A tyrosine, flanked by an arginine on one side and a phenylalanine on the other, marked this site. It offered a ring to pack against and a hydroxyl for hydrogen bonding. The target was the ECF RNA polymerase sigma factor SigW from Pelotomaculum, and the starting binder was a 64-residue minibinder.

The target sequence: MGNKSDQYITLEMISRICSGDITAYEEFVREQWAAAVRTCWLVLRNEYDAEEAAQNAFINLYKCRSQLKDPNKFRVWFYQILLNAARQQWSRRPNTASVPDMEVMDPADKIDQTETRIAVREAMLNLGKQERIALVLRYFCDLTDREAAIVAGWCLGTYKWRLAKARRRLVRKLKDDGQTLKEQFIKE

The starting binder: MLKKWTRKDFKGFKEFYEIVKSGKVSLEDQADVLLSMALHGQLSNLTKEEKKDFKEILKEIENL

This is the structural model for those sequences.
């Protein structure tokens, strides 16, 4: 039942936002807030940083609304703003080796630490930032290779190579029964 | 028409696997859909038979 937003946004709504219609802008923010925060969270792994990044992205969307020349590129343009906000938030982090994933540590997960869901989530979170960005753009933002390369600011070949590397590591983890939590003591 | 399959085209793993068996899903799309389902938590409650089918798809896509 999570398909209410299958129609991401109409060209009419985009035109209203870009021309400064505050009602259209506020409706877009309301409809996309949860997805934007989740996108940032998958990059940042910190709920407060993700919310701040998402808020800054929507502020920048409003400030830059007249810069979009082709409404058909709105989705790519918005994800550029969103990813840039997440990257800015990342660069402000203290220099710590690892961030405990408090969202992974809920009481239910500690009983089922060997399930495939936990293993894939842990494998994604253990990827390097660039590989994690590649996965997020493809599988959570539903962008094509060309769109994702534009959003990330990479040439297409680099995006494809990073996505393939990330996919190979996730496939390996799916085959390994998902016992990733036991490896945390080795890398701390 | 030539279809790009995504996670949203399927209600769950069982429907996905049935269409994979029909030969209508490229290996690249199989990998995309399977990983998207895994990342979105859609593979948490597979039956024993579905887990076997899941492993078969993993074997087919491991060299992409």

Every structure and binding outcome here was a computed prediction, not a measurement. Residues numbered above 64 belong to the target, and lower numbers to the binder unless I say otherwise.

At the start, the binder's second helix lay across that tyrosine, Tyr139. Asp32 hydrogen-bonded to it and formed salt bridges with Arg138 and Arg167, while Leu35 and Leu39 covered nearby hydrophobic residues. The third helix rested on Val171, Leu174 and Lys175. Each step applied substitutions to the running best.

Step 1, K8R+L58V, was predicted to be neutral. Arg8 kept the salt bridge to Asp142, and Val58 still touched Leu174 and Lys175, although the pose shifted. Both substitutions apparently preserved the chemistry that mattered. The starting design remained the running best.

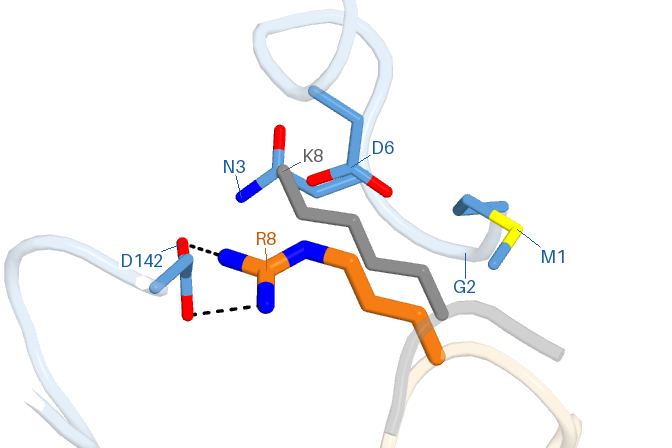
K8R beside the target's Asp6 and Asp142, with the old side chain gray, the new one orange and target residues blue. Dashes in these pictures mark polar contacts in a single prediction; the description keeps to bonds found in a majority of the models.

In step 2, L39A+K59S was predicted to be beneficial and became the running best. Alanine kept Tyr139 and Phe140 but gave up Val120, Met124 and Leu170, and Ser59 only grazed Lys175. The binder repositioned, with Arg7 replacing Lys8 as the partner of Asp142 and Leu58 reaching Val171. The new pose may have outweighed the lost packing.

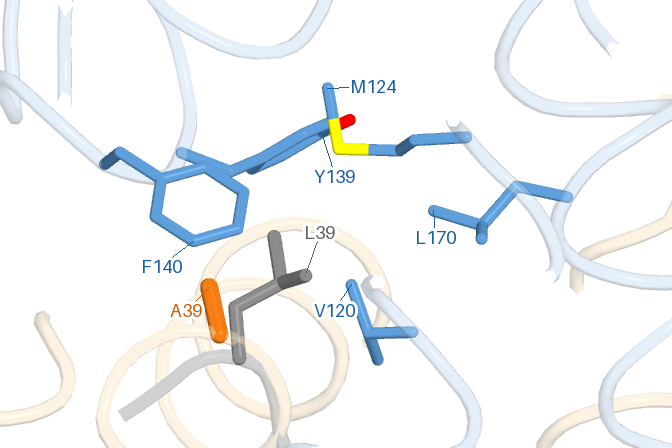
L39A among Val120, Met124, Tyr139, Phe140 and Leu170.

For step 3, K55R+E62H, the prediction was deleterious. Glu62 had lain against Val171 and Arg172 and paired with Lys175. Histidine touched only Lys175, without the salt bridge, while position 55 stayed marginal. Losing an acid beside this basic patch was a plausible cost.

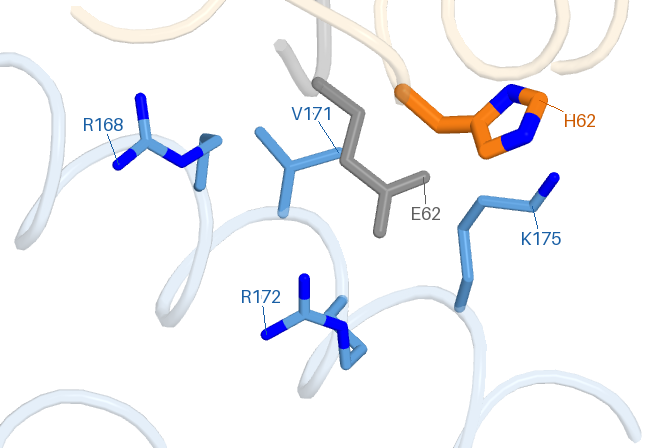
E62H near Val171, Arg172 and Lys175.

Step 4 combined R7E+K51R+L58Y and was predicted to be strongly deleterious. Reversing the charge at position 7 removed its bridge to Asp142, and Arg51 found no lasting partner. Tyr58 kept only Leu174, and in the shifted pose Ile61 and Glu62 also left Val171. Either the charge or the bulky ring could have been responsible.

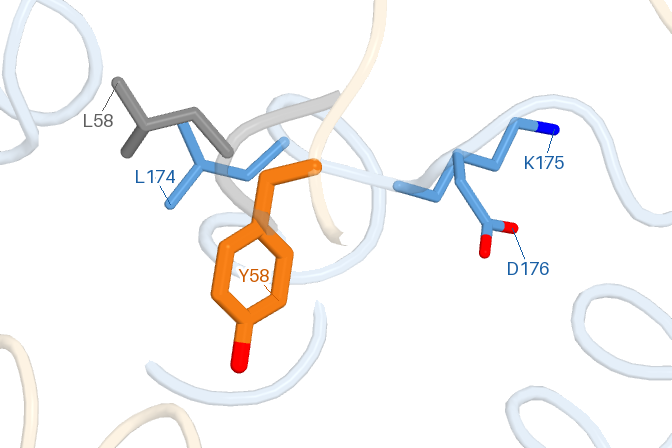
L58Y near Leu174 and Lys175, with the old binder laid onto the new pose.

A39S+E62R, in step 5, was predicted to be deleterious. Serine touched the same aromatic pair as alanine, but Arg62 put a positive charge beside Lys175. The pose moved, and Leu58 lost Val171 and Lys175. Repulsion replacing attraction seemed a likely contributor.

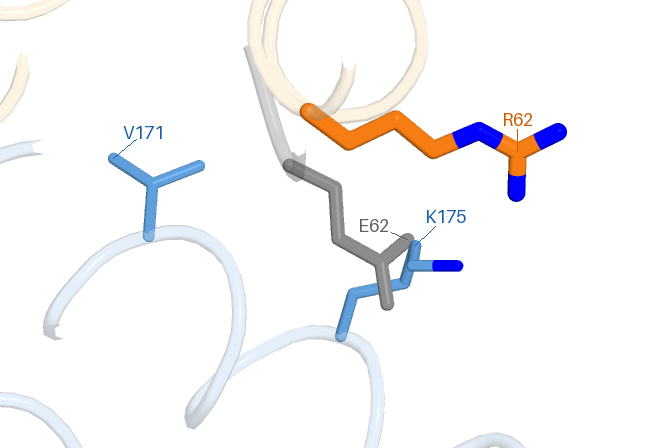
E62R near Val171 and Lys175, with the old binder laid onto the new pose.

Step 6, D32V+H40Y+G41S, was predicted to be severely deleterious. No reliable pose emerged, so only the old contacts offered clues. Asp32 had paired with Arg138, His40 had hydrogen-bonded to the backbone of Tyr139 and Phe140, and Gly41 had brushed Arg117. Valine could not replace that charge, and the larger neighbors may have crowded the site.

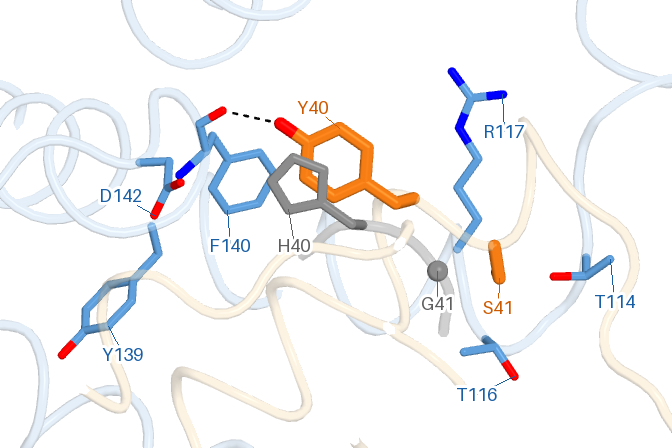
H40Y and G41S near Arg117, Tyr139 and Phe140.

With K51E+E62I, step 7 gave a deleterious prediction. Glu51 merely skimmed the surface from Gly178 to Phe185. Ile62 packed against Val171 and Lys175 but could form no salt bridge, suggesting that hydrophobic contact was a poor substitute for the acid. Leu58 again lost Val171.

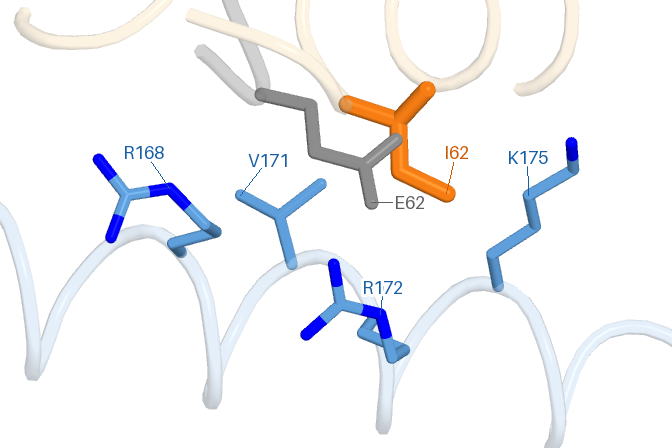
E62I beside Val171, Arg172 and Lys175.

Step 8 introduced A31R+S44D+K51F, which was predicted to be beneficial and was carried forward. Where Lys51 had held no steady contact, phenylalanine settled against Gly178, whose lack of a side chain leaves room for a ring. Asp44 made a backbone hydrogen bond to Thr114 and packed on Arg117. Arg31 lay against Arg167 despite their like charges, and Asp32 regained Tyr139. No single substitution could take the credit.

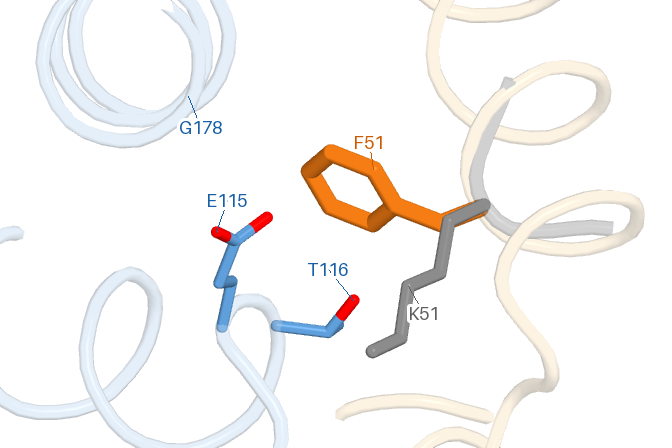
K51F near Thr116 and Gly178, with the old binder laid onto the new pose.

Step 9, L34V+F54L, was predicted to be beneficial and gave a new running best. Neither new side chain held a steady target contact, and Phe54 had only brushed Thr116. The contacts did not explain the gain.

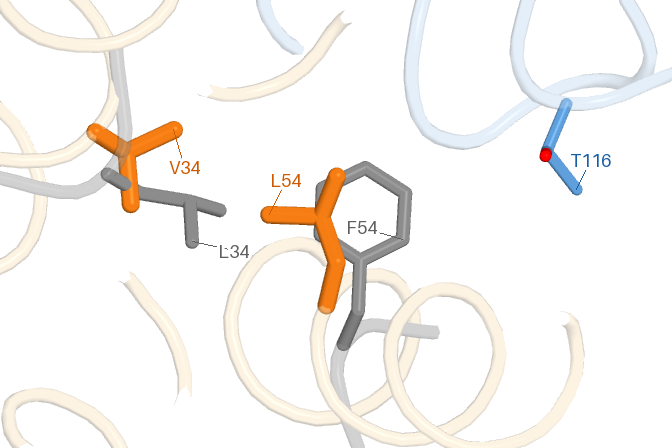
F54L and L34V, shown with Thr116.

The prediction for step 10, D32N+S36N+F51I, was strongly deleterious. Asn32 kept the hydrogen bond to Tyr139 but lost the bridge to Arg138, while Asn36 added a hydrogen bond to Asp142. Phe51 had by then been packing on Thr116 and Val120, whereas isoleucine hardly reached Thr116. The pose shifted, and the extra hydrogen bond apparently could not offset the losses.

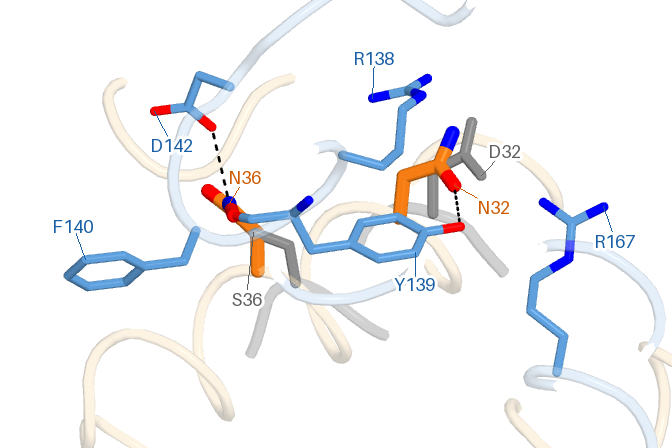
D32N and S36N near Arg138, Tyr139 and Asp142.

In step 11, L35I+K55L was predicted to be strongly deleterious. Ile35 retained Tyr139, Arg167 and Leu170, and Leu55 turned a glancing position into packing on Gly178 and Lys182. Asp32 lost its bridge to Arg138, but otherwise the contacts gave little reason for so large a drop.

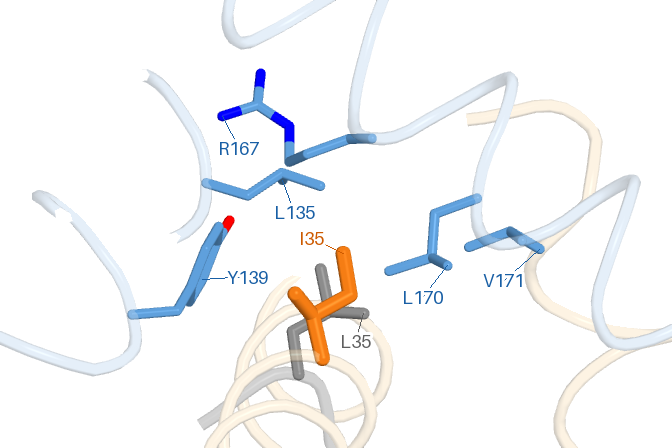
L35I among Tyr139, Arg167 and Leu170.

Step 12, L35I+A39L+K55L, was predicted to be beneficial and became the running best. It differed from step 11 only at position 39, so restoring leucine made the difference in this background. Beyond the aromatic pair that alanine touched, Leu39 reached Met124, Leu135 and the target's Leu42, presumably filling a hydrophobic pocket. Ile35 added Val171, and Leu55 again covered Gly178 and Lys182. The Arg138 bridge was lost here too, so it was not indispensable. Set beside step 2, this suggested that the preferred size at position 39 depended on its surroundings.

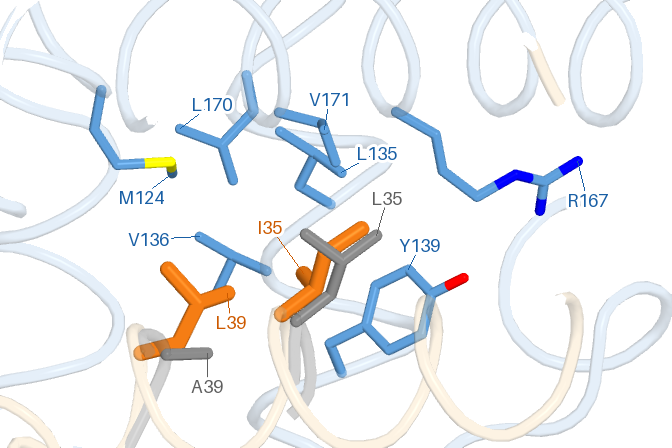
A39L and L35I among Met124, Leu135, Tyr139, Leu170 and Val171.

K8H+R31F+F51M, in step 13, was predicted to be strongly deleterious. His8 exchanged salt bridges with Asp142 and the target's Asp6 for a hydrogen bond to Asp142. Phe31 packed on Arg167 and Val171 without the old repulsion. Met51 kept Ile118 but left Gly178, Leu181 and Lys182 for Thr116 and Phe185. The lost charge and the lost ring were both plausible costs.

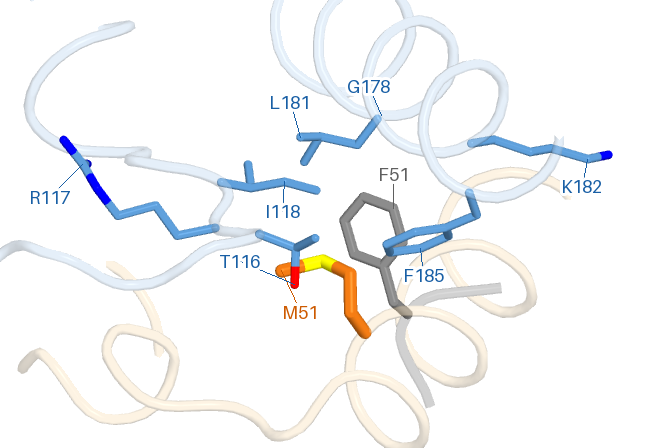
F51M among Ile118, Gly178, Leu181, Lys182 and Phe185.

Step 14, R31D+S36L+A38L, drew a severely deleterious prediction. The model could not place the binder with confidence. Asp31 might have complemented Arg167, but Leu36 removed the small hydroxyl-bearing side chain at Tyr139, and Leu38 added bulk where alanine had met Val120. Crowding was one possible explanation.

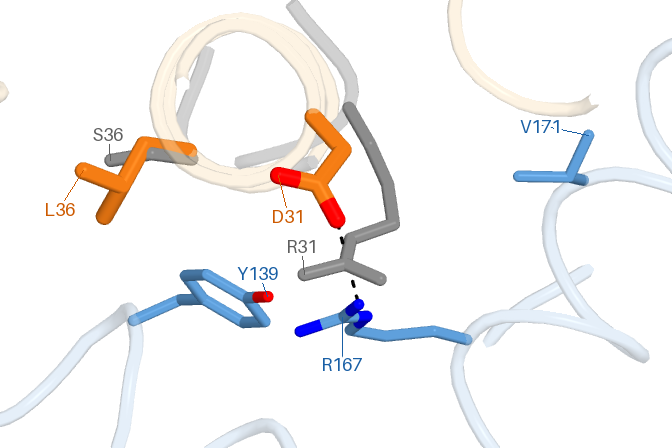
R31D and S36L near Tyr139, Arg167 and Val171.

Step 15, D32E+L39V, was predicted to be strongly deleterious. Although both substitutions were conservative, no dependable pose remained. A longer acid may have misaligned the hydrogen bond to Tyr139, and the shorter valine may have underfilled leucine's pocket.

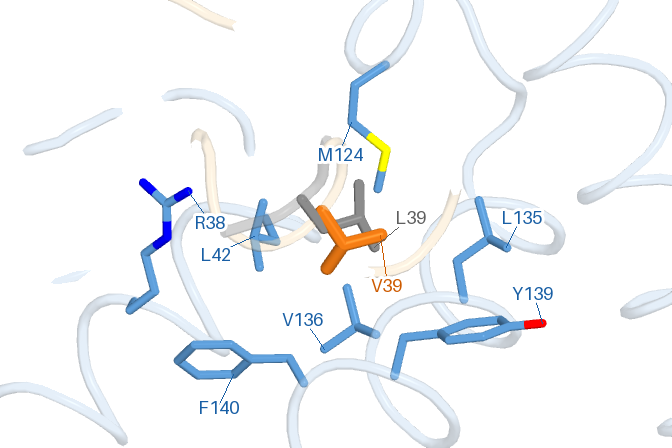
L39V near Met124, Leu135, Tyr139, Phe140 and the target's Leu42.

For I35Q+K48F+K52L, step 16, the prediction was severely deleterious. The pose was again uncertain. Glutamine introduced a polar amide where Ile35 had covered Tyr139, Leu170 and Val171, a likely mismatch. Lys48 had also packed on Phe185, whereas Lys52 had no regular partner.

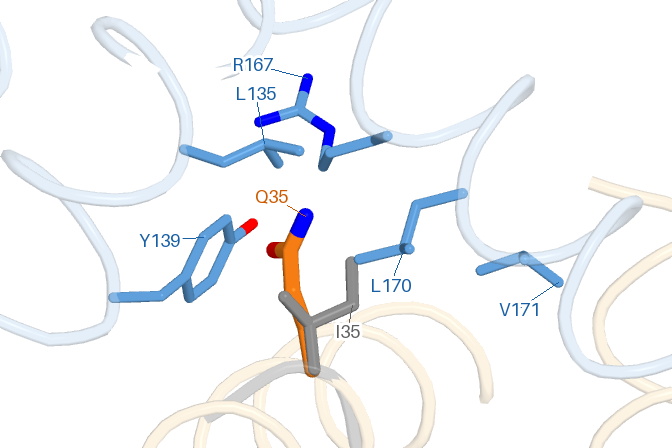
I35Q near Tyr139, Leu170 and Val171, with the variant laid onto the earlier design's pose.

Step 17 made D32N+L58F+S59T and was predicted to be strongly deleterious. It yielded no trustworthy pose. As in step 4, a ring replaced Leu58 beside Leu174 and Lys175, hinting at limited room. But Asn32 had also accompanied the drop in step 10, so the cause stayed open. Ser59 had been peripheral.

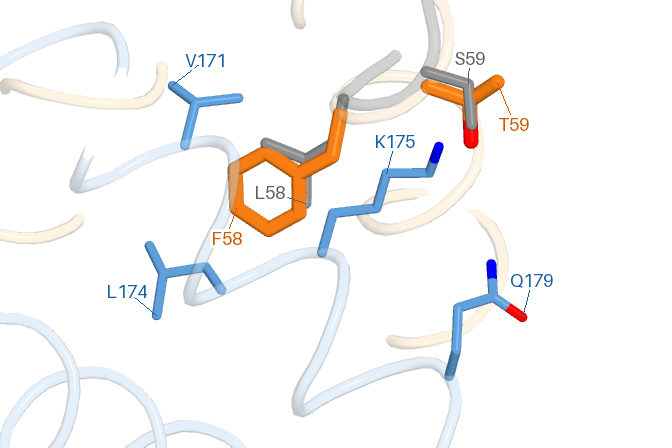
L58F and S59T near Val171, Leu174 and Lys175.

In step 18, K8N+A38L was predicted to be deleterious. Asn8 lost both salt bridges and only grazed Asp142. Leu38 extended from Val120 to Leu174 and Phe185, but Ile35 lost Val171 and Phe51 lost Ile118. The added bulk may have displaced its neighbors.

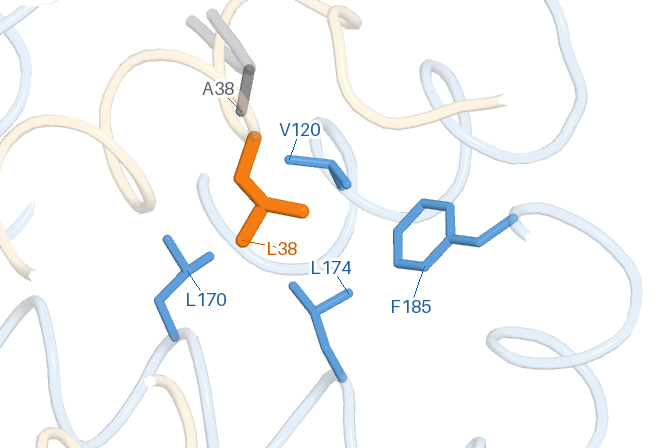
A38L among Val120, Leu170, Leu174 and Phe185.

The best design overall came from step 12. It carried A31R+L34V+L35I+S44D+K51F+F54L+K55L+K59S, with position 39 back at leucine. It had a confidently modeled interface and was predicted to bind far better than the start.

Its sequence: MLKKWTRKDFKGFKEFYEIVKSGKVSLEDQRDVVISMALHGQLDNLTKEEFKDLLEILSEIENL

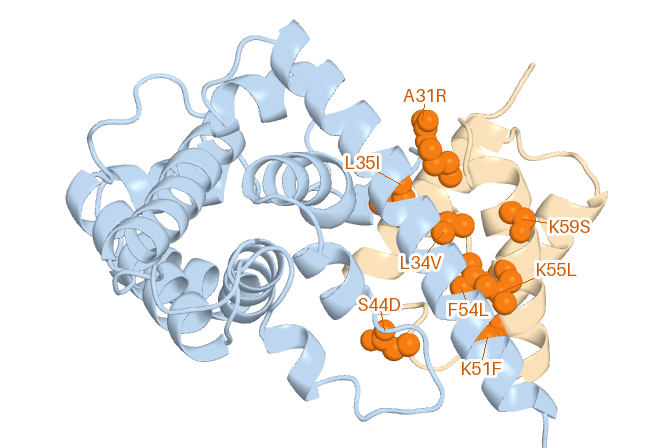
The final complex, with the target pale blue, the binder pale orange and side chains that differ from the start as orange spheres.

So what did this target want? The predictions favored a hydrophobic center, with Ile35 over Tyr139, Leu170 and Val171, and alongside it Leu39 reaching toward Met124, Leu135 and Phe140. Around that center they favored short side chains: Asp32 and Ser36 hydrogen-bonding to Tyr139, and Ala38 against Val120. Along the third helix, the preferred design placed Phe51 and Leu55 over Gly178 and Lys182, and an aliphatic residue at 58 against Leu174. At the edges, the predictions favored a positive charge at 8 for Asp142 and glutamate at 62 for Lys175.

They disfavored removing those edge charges, replacing Asp32 or Phe51, making position 35 polar, enlarging 36 or 38, and putting a ring at 58. Those substitutions all came in combinations, so each warning remained an inference.